Interviewer: The target is large ribosomal subunit protein uL29.

Target sequence: MTILHPSEIRDMTPAEREAELEELETELLNSKAVQAAGGAPEDPGRIKEIRRAIARIKTIQREEGDLE

Starting nanobody: QVQLQESGGGLVQSGGSLRLSCAASRNISSFRSMGWYRQAPGNQRELVASIWSSGRTVYVDSVKGRFTISRDIAENTVYLQMNSLNPEDTAVYYCKGRDYEGYVSRSYWGKGTQVTVSS

All structures and binding changes here are computational predictions, not measurements.

Numbering sequentially along each chain, what does the binder mutation S105I do?

Designer: S105, in CDR3, hydrogen-bonds to target E8. Replacing it brings a predicted gain, and this variant becomes the baseline. Isoleucine gives up that bond but packs against target I3 and L4, and its backbone pairs with that of I3. Covering this hydrophobic patch probably helps, though neighbouring contacts also shift: binder Y100 moves its hydrogen bond from target E20 to E27.

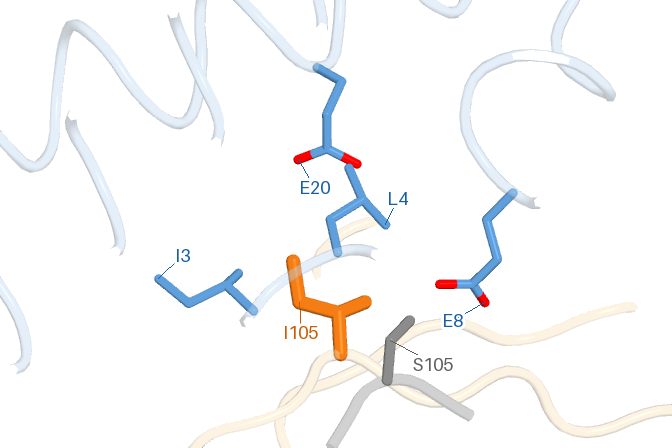
S105I, with the old side chain in gray, the new one in orange, and target I3, L4, E8 and E20 in blue. The close-ups each come from a single predicted structure, whose polar contacts are dashed; the discussion ignores those that don't recur across predictions.

Interviewer: What about I105F at the same position?

Designer: This exchanges the isoleucine lying against target I3 and L4 for an aromatic ring. The variant scores far below the baseline. No reliable binding pose emerges, so I can only infer that the ring is too bulky for the site.

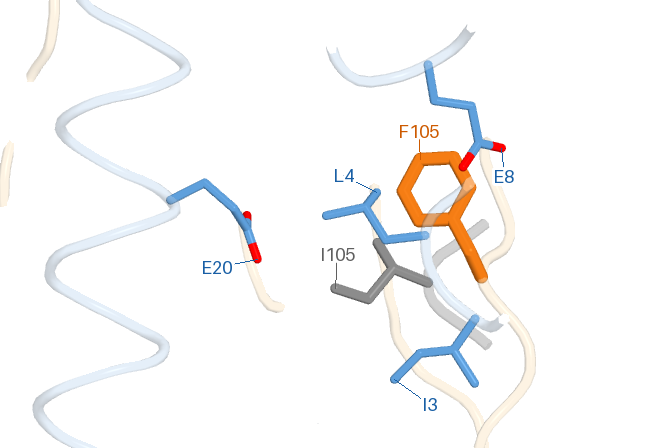
I105F beside target I3, L4, E8 and E20.

Interviewer: How do W52Y and R56W fare together?

Designer: Both are in CDR2. W52 rests on target E16, A19, E20 and E23, while R56 touches E18 and A19 and forms a salt bridge with E22. Predicted affinity is lower. Tyrosine hydrogen-bonds to E20 but no longer covers E16, and the new tryptophan only grazes A19. Either the reduced packing or the missing salt bridge could be responsible.

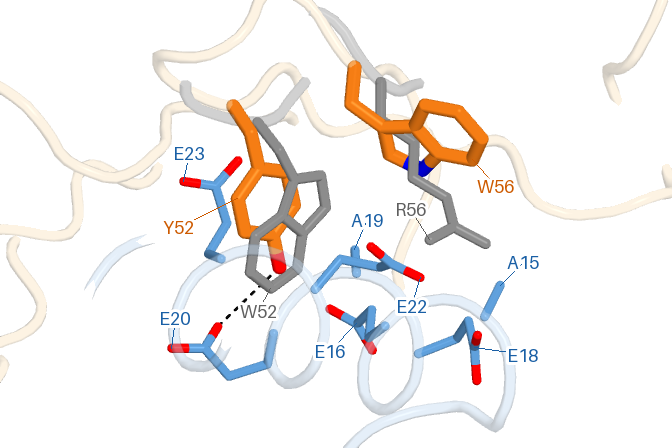
W52Y and R56W with target E16, E18, A19, E20, E22 and E23.

Interviewer: And V104K?

Designer: V104, in CDR3, only brushes target T2 and I3. The variant scores about level with the baseline and is not kept. Lysine makes the same faint contacts, suggesting that this side chain contributes little to the interface.

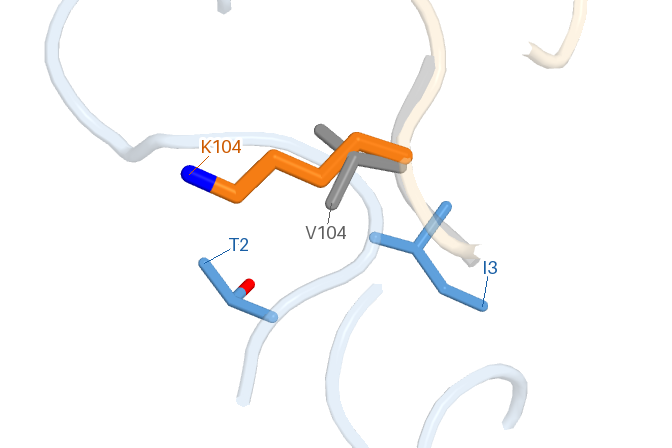
V104K near target T2 and I3.

Interviewer: What happens with R32I in CDR1?

Designer: R32 forms salt bridges with target E20 and E27. The variant is predicted to bind worse, and its placement on the target is uncertain. A plausible reading is that it gives up two charge pairings with nothing to compensate.

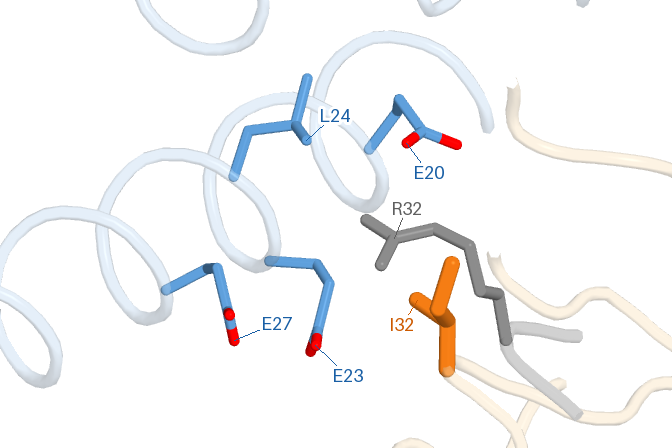
R32I with target E20, E23, L24 and E27.

Interviewer: How does I105L compare?

Designer: I105 packs against target I3 and L4, and leucine is the same size with different branching. The result is a predicted loss. Leucine keeps the backbone bond to I3 but packs only against L4, and binder Y100 loses its contacts with target E27 and R46. Shape seems to matter here as well as hydrophobicity.

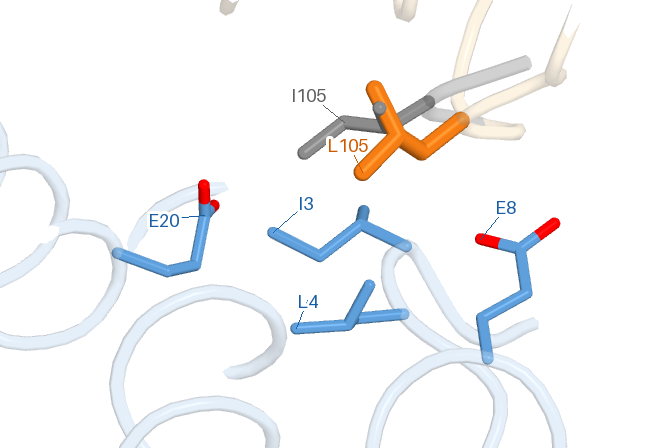
I105L alongside target I3, L4, E8 and E20.

Interviewer: What comes of combining R32F, W52N and R98Y?

Designer: R32 pairs with target E20 and E27, W52 lies along the helix from E16 to E23, and R98, in CDR3, forms another salt bridge with E20. Predicted affinity is far lower, with no dependable pose. Removing two positive charges and a broad ring probably leaves little to hold this acidic helix, though the individual effects cannot be separated.

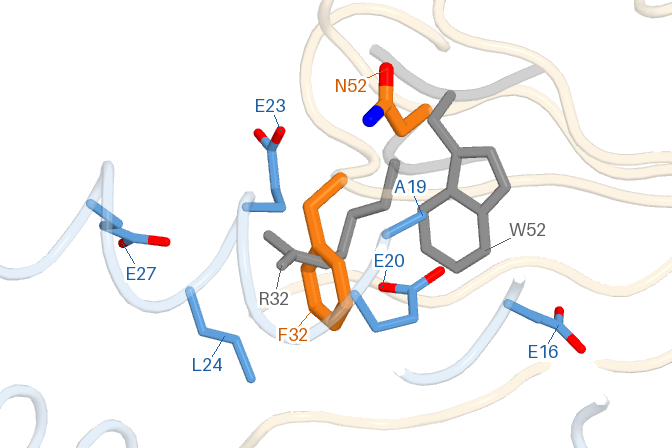
R32F and W52N with target E16, A19, E20, E23 and E27.

Interviewer: And R32N alone?

Designer: A short, neutral amide replaces the arginine that reaches target E20 and E27. This scores below the baseline, and the complex cannot be modelled with confidence. Polarity alone apparently does not make up for those salt bridges.

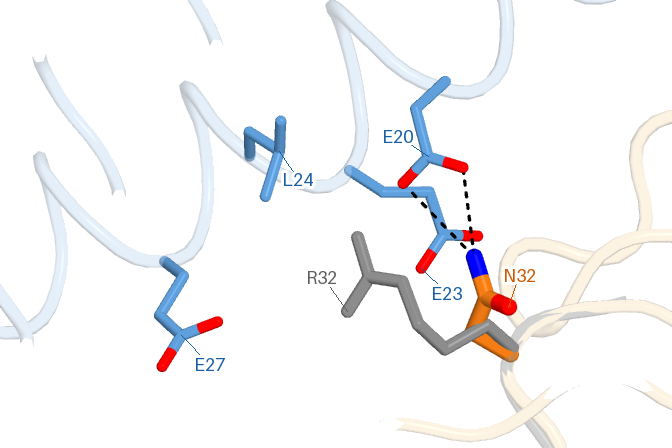
R32N near target E20, E23, L24 and E27.

Interviewer: What about Y103G with I105S?

Designer: In the baseline, these CDR3 residues cover the target's N-terminus, Y103 against M1 and I105 against I3 and L4. The pair is predicted to bind worse. Glycine hardly reaches M1 and T2, serine returns to E8, and binder S53 and S54 lose their hydrogen bonds to target E23. Reduced packing at the N-terminus is a likely contributor.

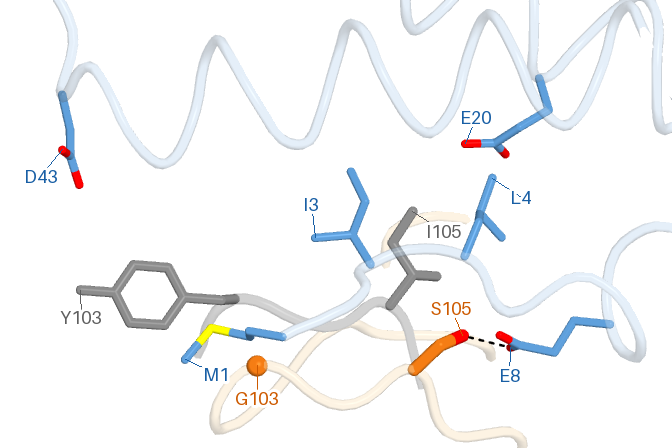
Y103G and I105S with target M1, I3, L4 and E8.

Interviewer: How do S54L, V104K and I105S do together?

Designer: S54, in CDR2, bonds through its backbone to target E23. V104 skims T2 and I3, and I105 lies against I3 and L4. The variant scores above the baseline, so all three mutations carry forward. L54 keeps the backbone bond and adds packing against target E22, E23 and T26, while K104 stays peripheral and S105 bonds to E8.

Leucine is the likeliest source of the gain, since V104K alone changes little and serine at 105 scores below isoleucine in the earlier comparison. No variant isolates it, but the chemistry is reasonable: even glutamates have hydrocarbon stems for a leucine to lean on.

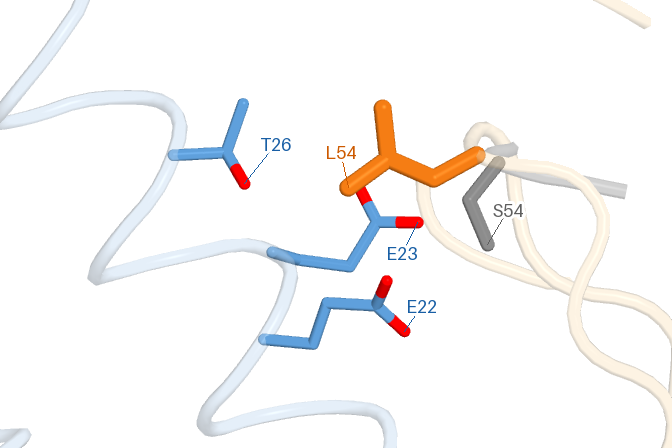
S54L with target E22, E23 and T26.

Interviewer: What does Y100H do?

Designer: Y100, in CDR3, now touches target I3 and hydrogen-bonds to E20. Predicted affinity is higher with histidine, which joins the baseline. It retains the I3 contact and makes a backbone hydrogen bond with target R46, while binder R32 gains packing against E20. The smaller ring may let the loop settle more comfortably.

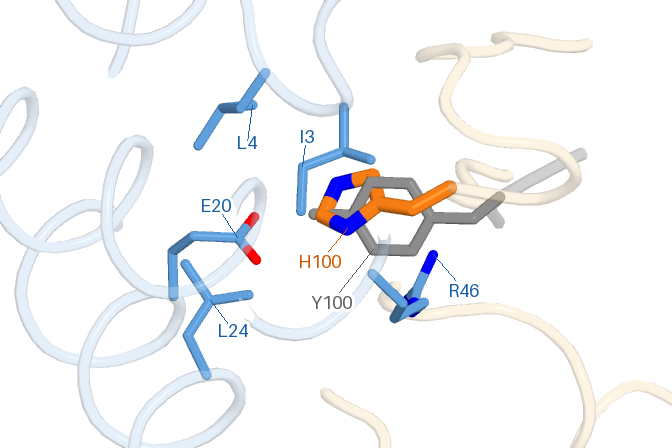
Y100H among target I3, L4, E20, L24 and R46.

Interviewer: And S53N in CDR2?

Designer: S53 holds target E23 through a backbone hydrogen bond. Predicted affinity is essentially unchanged, and serine stays. Asparagine makes the same bond, as expected for a contact that relies on the main chain.

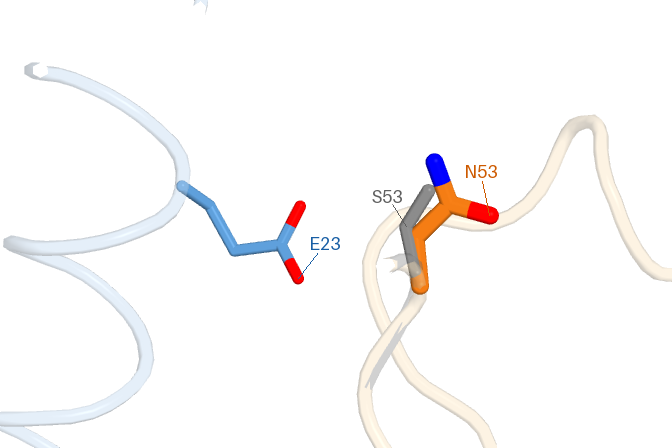
S53N beside target E23.

Interviewer: What about S53P?

Designer: This places proline at that same backbone contact with target E23. The predicted loss is large. Proline touches E23 without the hydrogen bond, binder R32 loses packing against E20 and E23, and binder H100 loses its bond to target R46. Unlike serine and asparagine, proline has no backbone NH to donate, and its rigidity may also distort the loop.

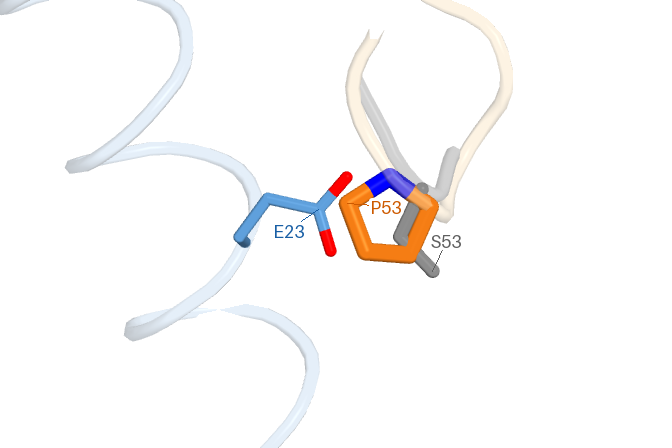
S53P next to target E23.

Interviewer: How does W52K fare?

Designer: W52 spreads across target E16, A19, E20 and E23. With lysine, the variant scores far below the baseline and has no trustworthy pose. A positive charge might seem suited to three glutamates, but this position appears to need the broad, flat surface of tryptophan.

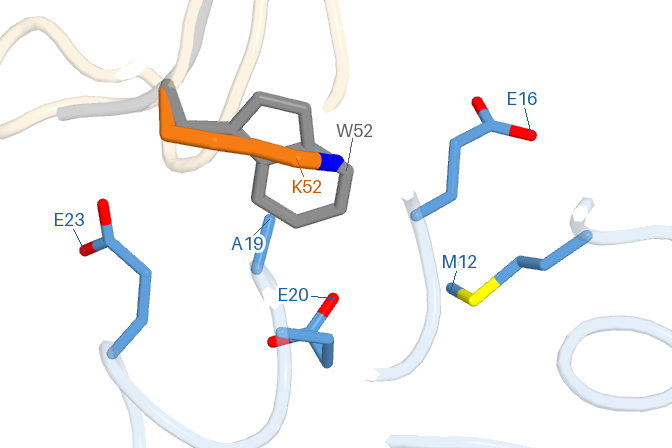
W52K laid onto the earlier design's pose, with target M12, E16, A19, E20 and E23.

Interviewer: And R32Q?

Designer: R32 currently packs against target E20 and E23 and forms salt bridges with E20 and E27, though it also sits near the positive target R46. The variant is predicted to bind worse. Glutamine offers just a hydrogen bond to E23, which presumably does not repay the lost contacts, even with the repulsion gone.

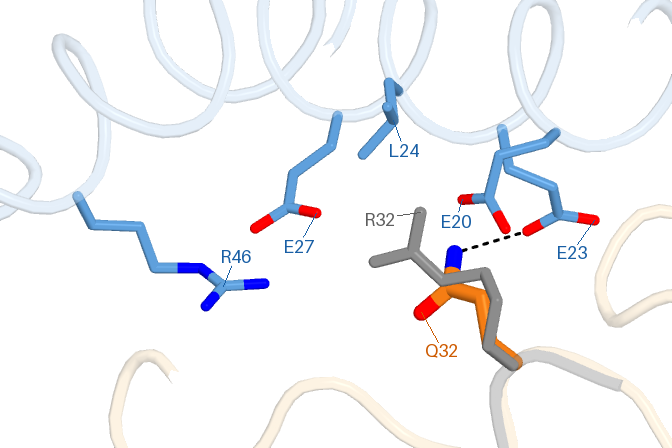
R32Q with target E20, E23, E27 and R46.

Interviewer: What happens when R32V comes with Y103N?

Designer: R32 has those same contacts, while Y103 now lies against target G45, R46 and E49 and hydrogen-bonds to D43 and the R46 backbone. Together the mutations give a predicted gain, and both enter the baseline. V32 rests against target E23. N103 packs against R46 and hydrogen-bonds to it, and the backbones of binder N103 and S105 both pair with target T2.

Better seating of CDR3, along with relief of the repulsion from R46, may outweigh the lost salt bridges. Neither mutation appears alone, however, and each single replacement of R32 scores lower, so valine itself need not be an improvement.

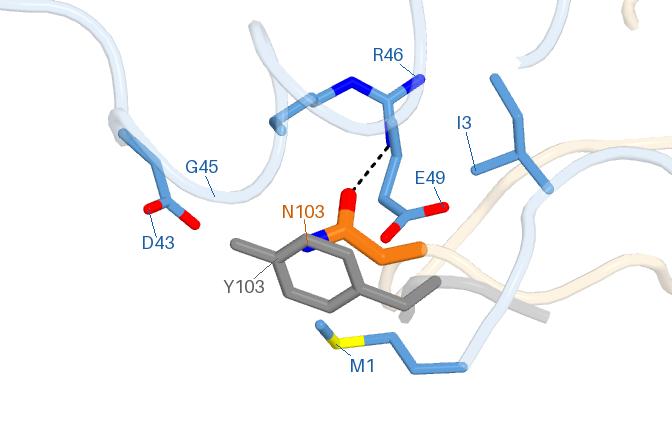
Y103N with target M1, I3, D43, G45, R46 and E49.

Interviewer: What does N103D do?

Designer: N103 bonds to target R46 and the T2 backbone, and aspartate has nearly the same shape with a negative charge. Predicted affinity is far lower. Instead of forming a salt bridge with R46, D103 merely grazes target M1, T2 and I3. Binder G102 gains a backbone bond with R46, but H100 leaves I3 and S105 loses its bond to T2. The charge may be unwelcome near acidic target residues such as D43, though the contacts do not establish that.

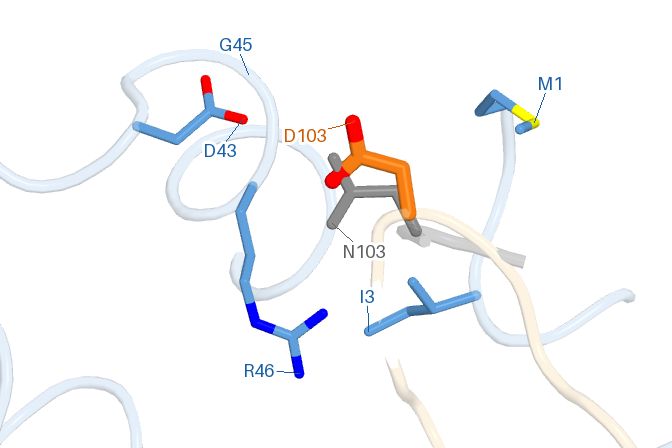
N103D near target M1, I3, D43, G45 and R46.

Interviewer: How about S50H, R98Y and S105K?

Designer: S50, in CDR2, scarcely contacts target E16, R98 forms a salt bridge with E20, and S105 bonds to T2 and E8. The combination is predicted to bind far worse, with no clear pose. Losing the E20 salt bridge is one possible cause, and crowding from larger residues at 50 and 105 is another.

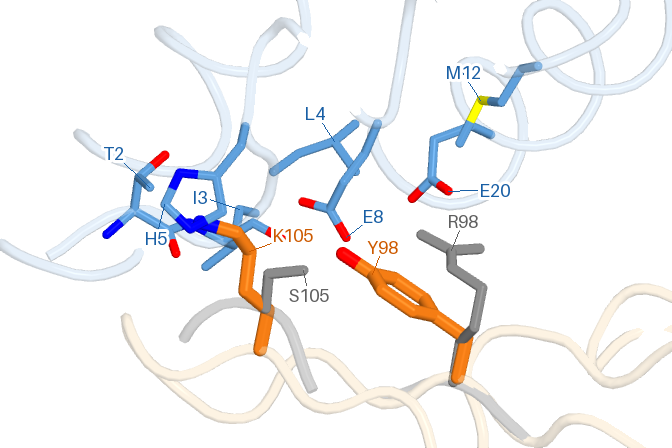
S105K and R98Y laid onto the earlier design's pose, with target T2, I3, L4, E8 and E20.

Interviewer: Which design comes out best overall?

Designer: The one carrying R32V, S54L, Y100H, Y103N and V104K, with position 105 back at serine. Its predicted affinity is far higher than that of the starting nanobody, and its interface is modelled with confidence.

Final sequence: QVQLQESGGGLVQSGGSLRLSCAASRNISSFVSMGWYRQAPGNQRELVASIWSLGRTVYVDSVKGRFTISRDIAENTVYLQMNSLNPEDTAVYYCKGRDHEGNKSRSYWGKGTQVTVSS

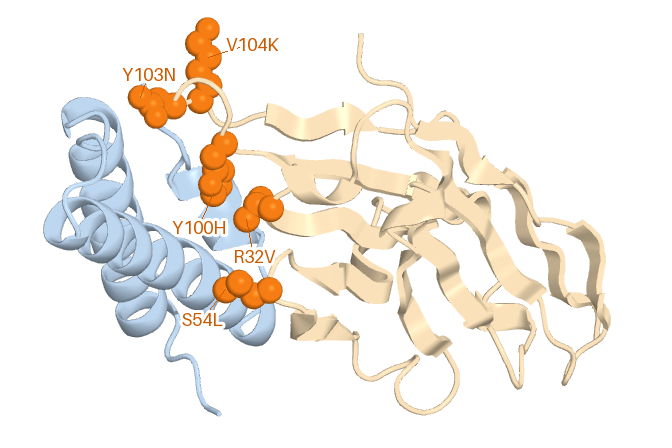
The whole final complex, with the target in pale blue, the binder in pale orange and the side chains that differ from the start as orange spheres.

Interviewer: What does this target want from a binder?

Designer: Along its acidic helix, the predictions favor broad packing with a few well-placed positive charges. Binder W52 covers target E16, A19, E20 and E23, and L54 extends that cover to E22 and T26, with binder V32, L47 and V58 adding nonpolar contacts. Binder R56 and R98 pair with target E22 and E20. Both look worth keeping, although they are only ever replaced alongside other mutations.

At the target's N-terminus and R46, the predictions favor compact, polar CDR3 residues and backbone hydrogen bonds: histidine at 100 and neutral asparagine at 103. Position 105 accommodates serine for target E8 or isoleucine for I3 and L4, while 104 takes valine or lysine.

They disfavor replacing W52, removing R32 with no compensating change, and placing proline at 53, aspartate at 103, or leucine or phenylalanine at 105. An opposite charge nearby is not enough reason to add a charged residue, since packing and backbone geometry appear to matter at least as much.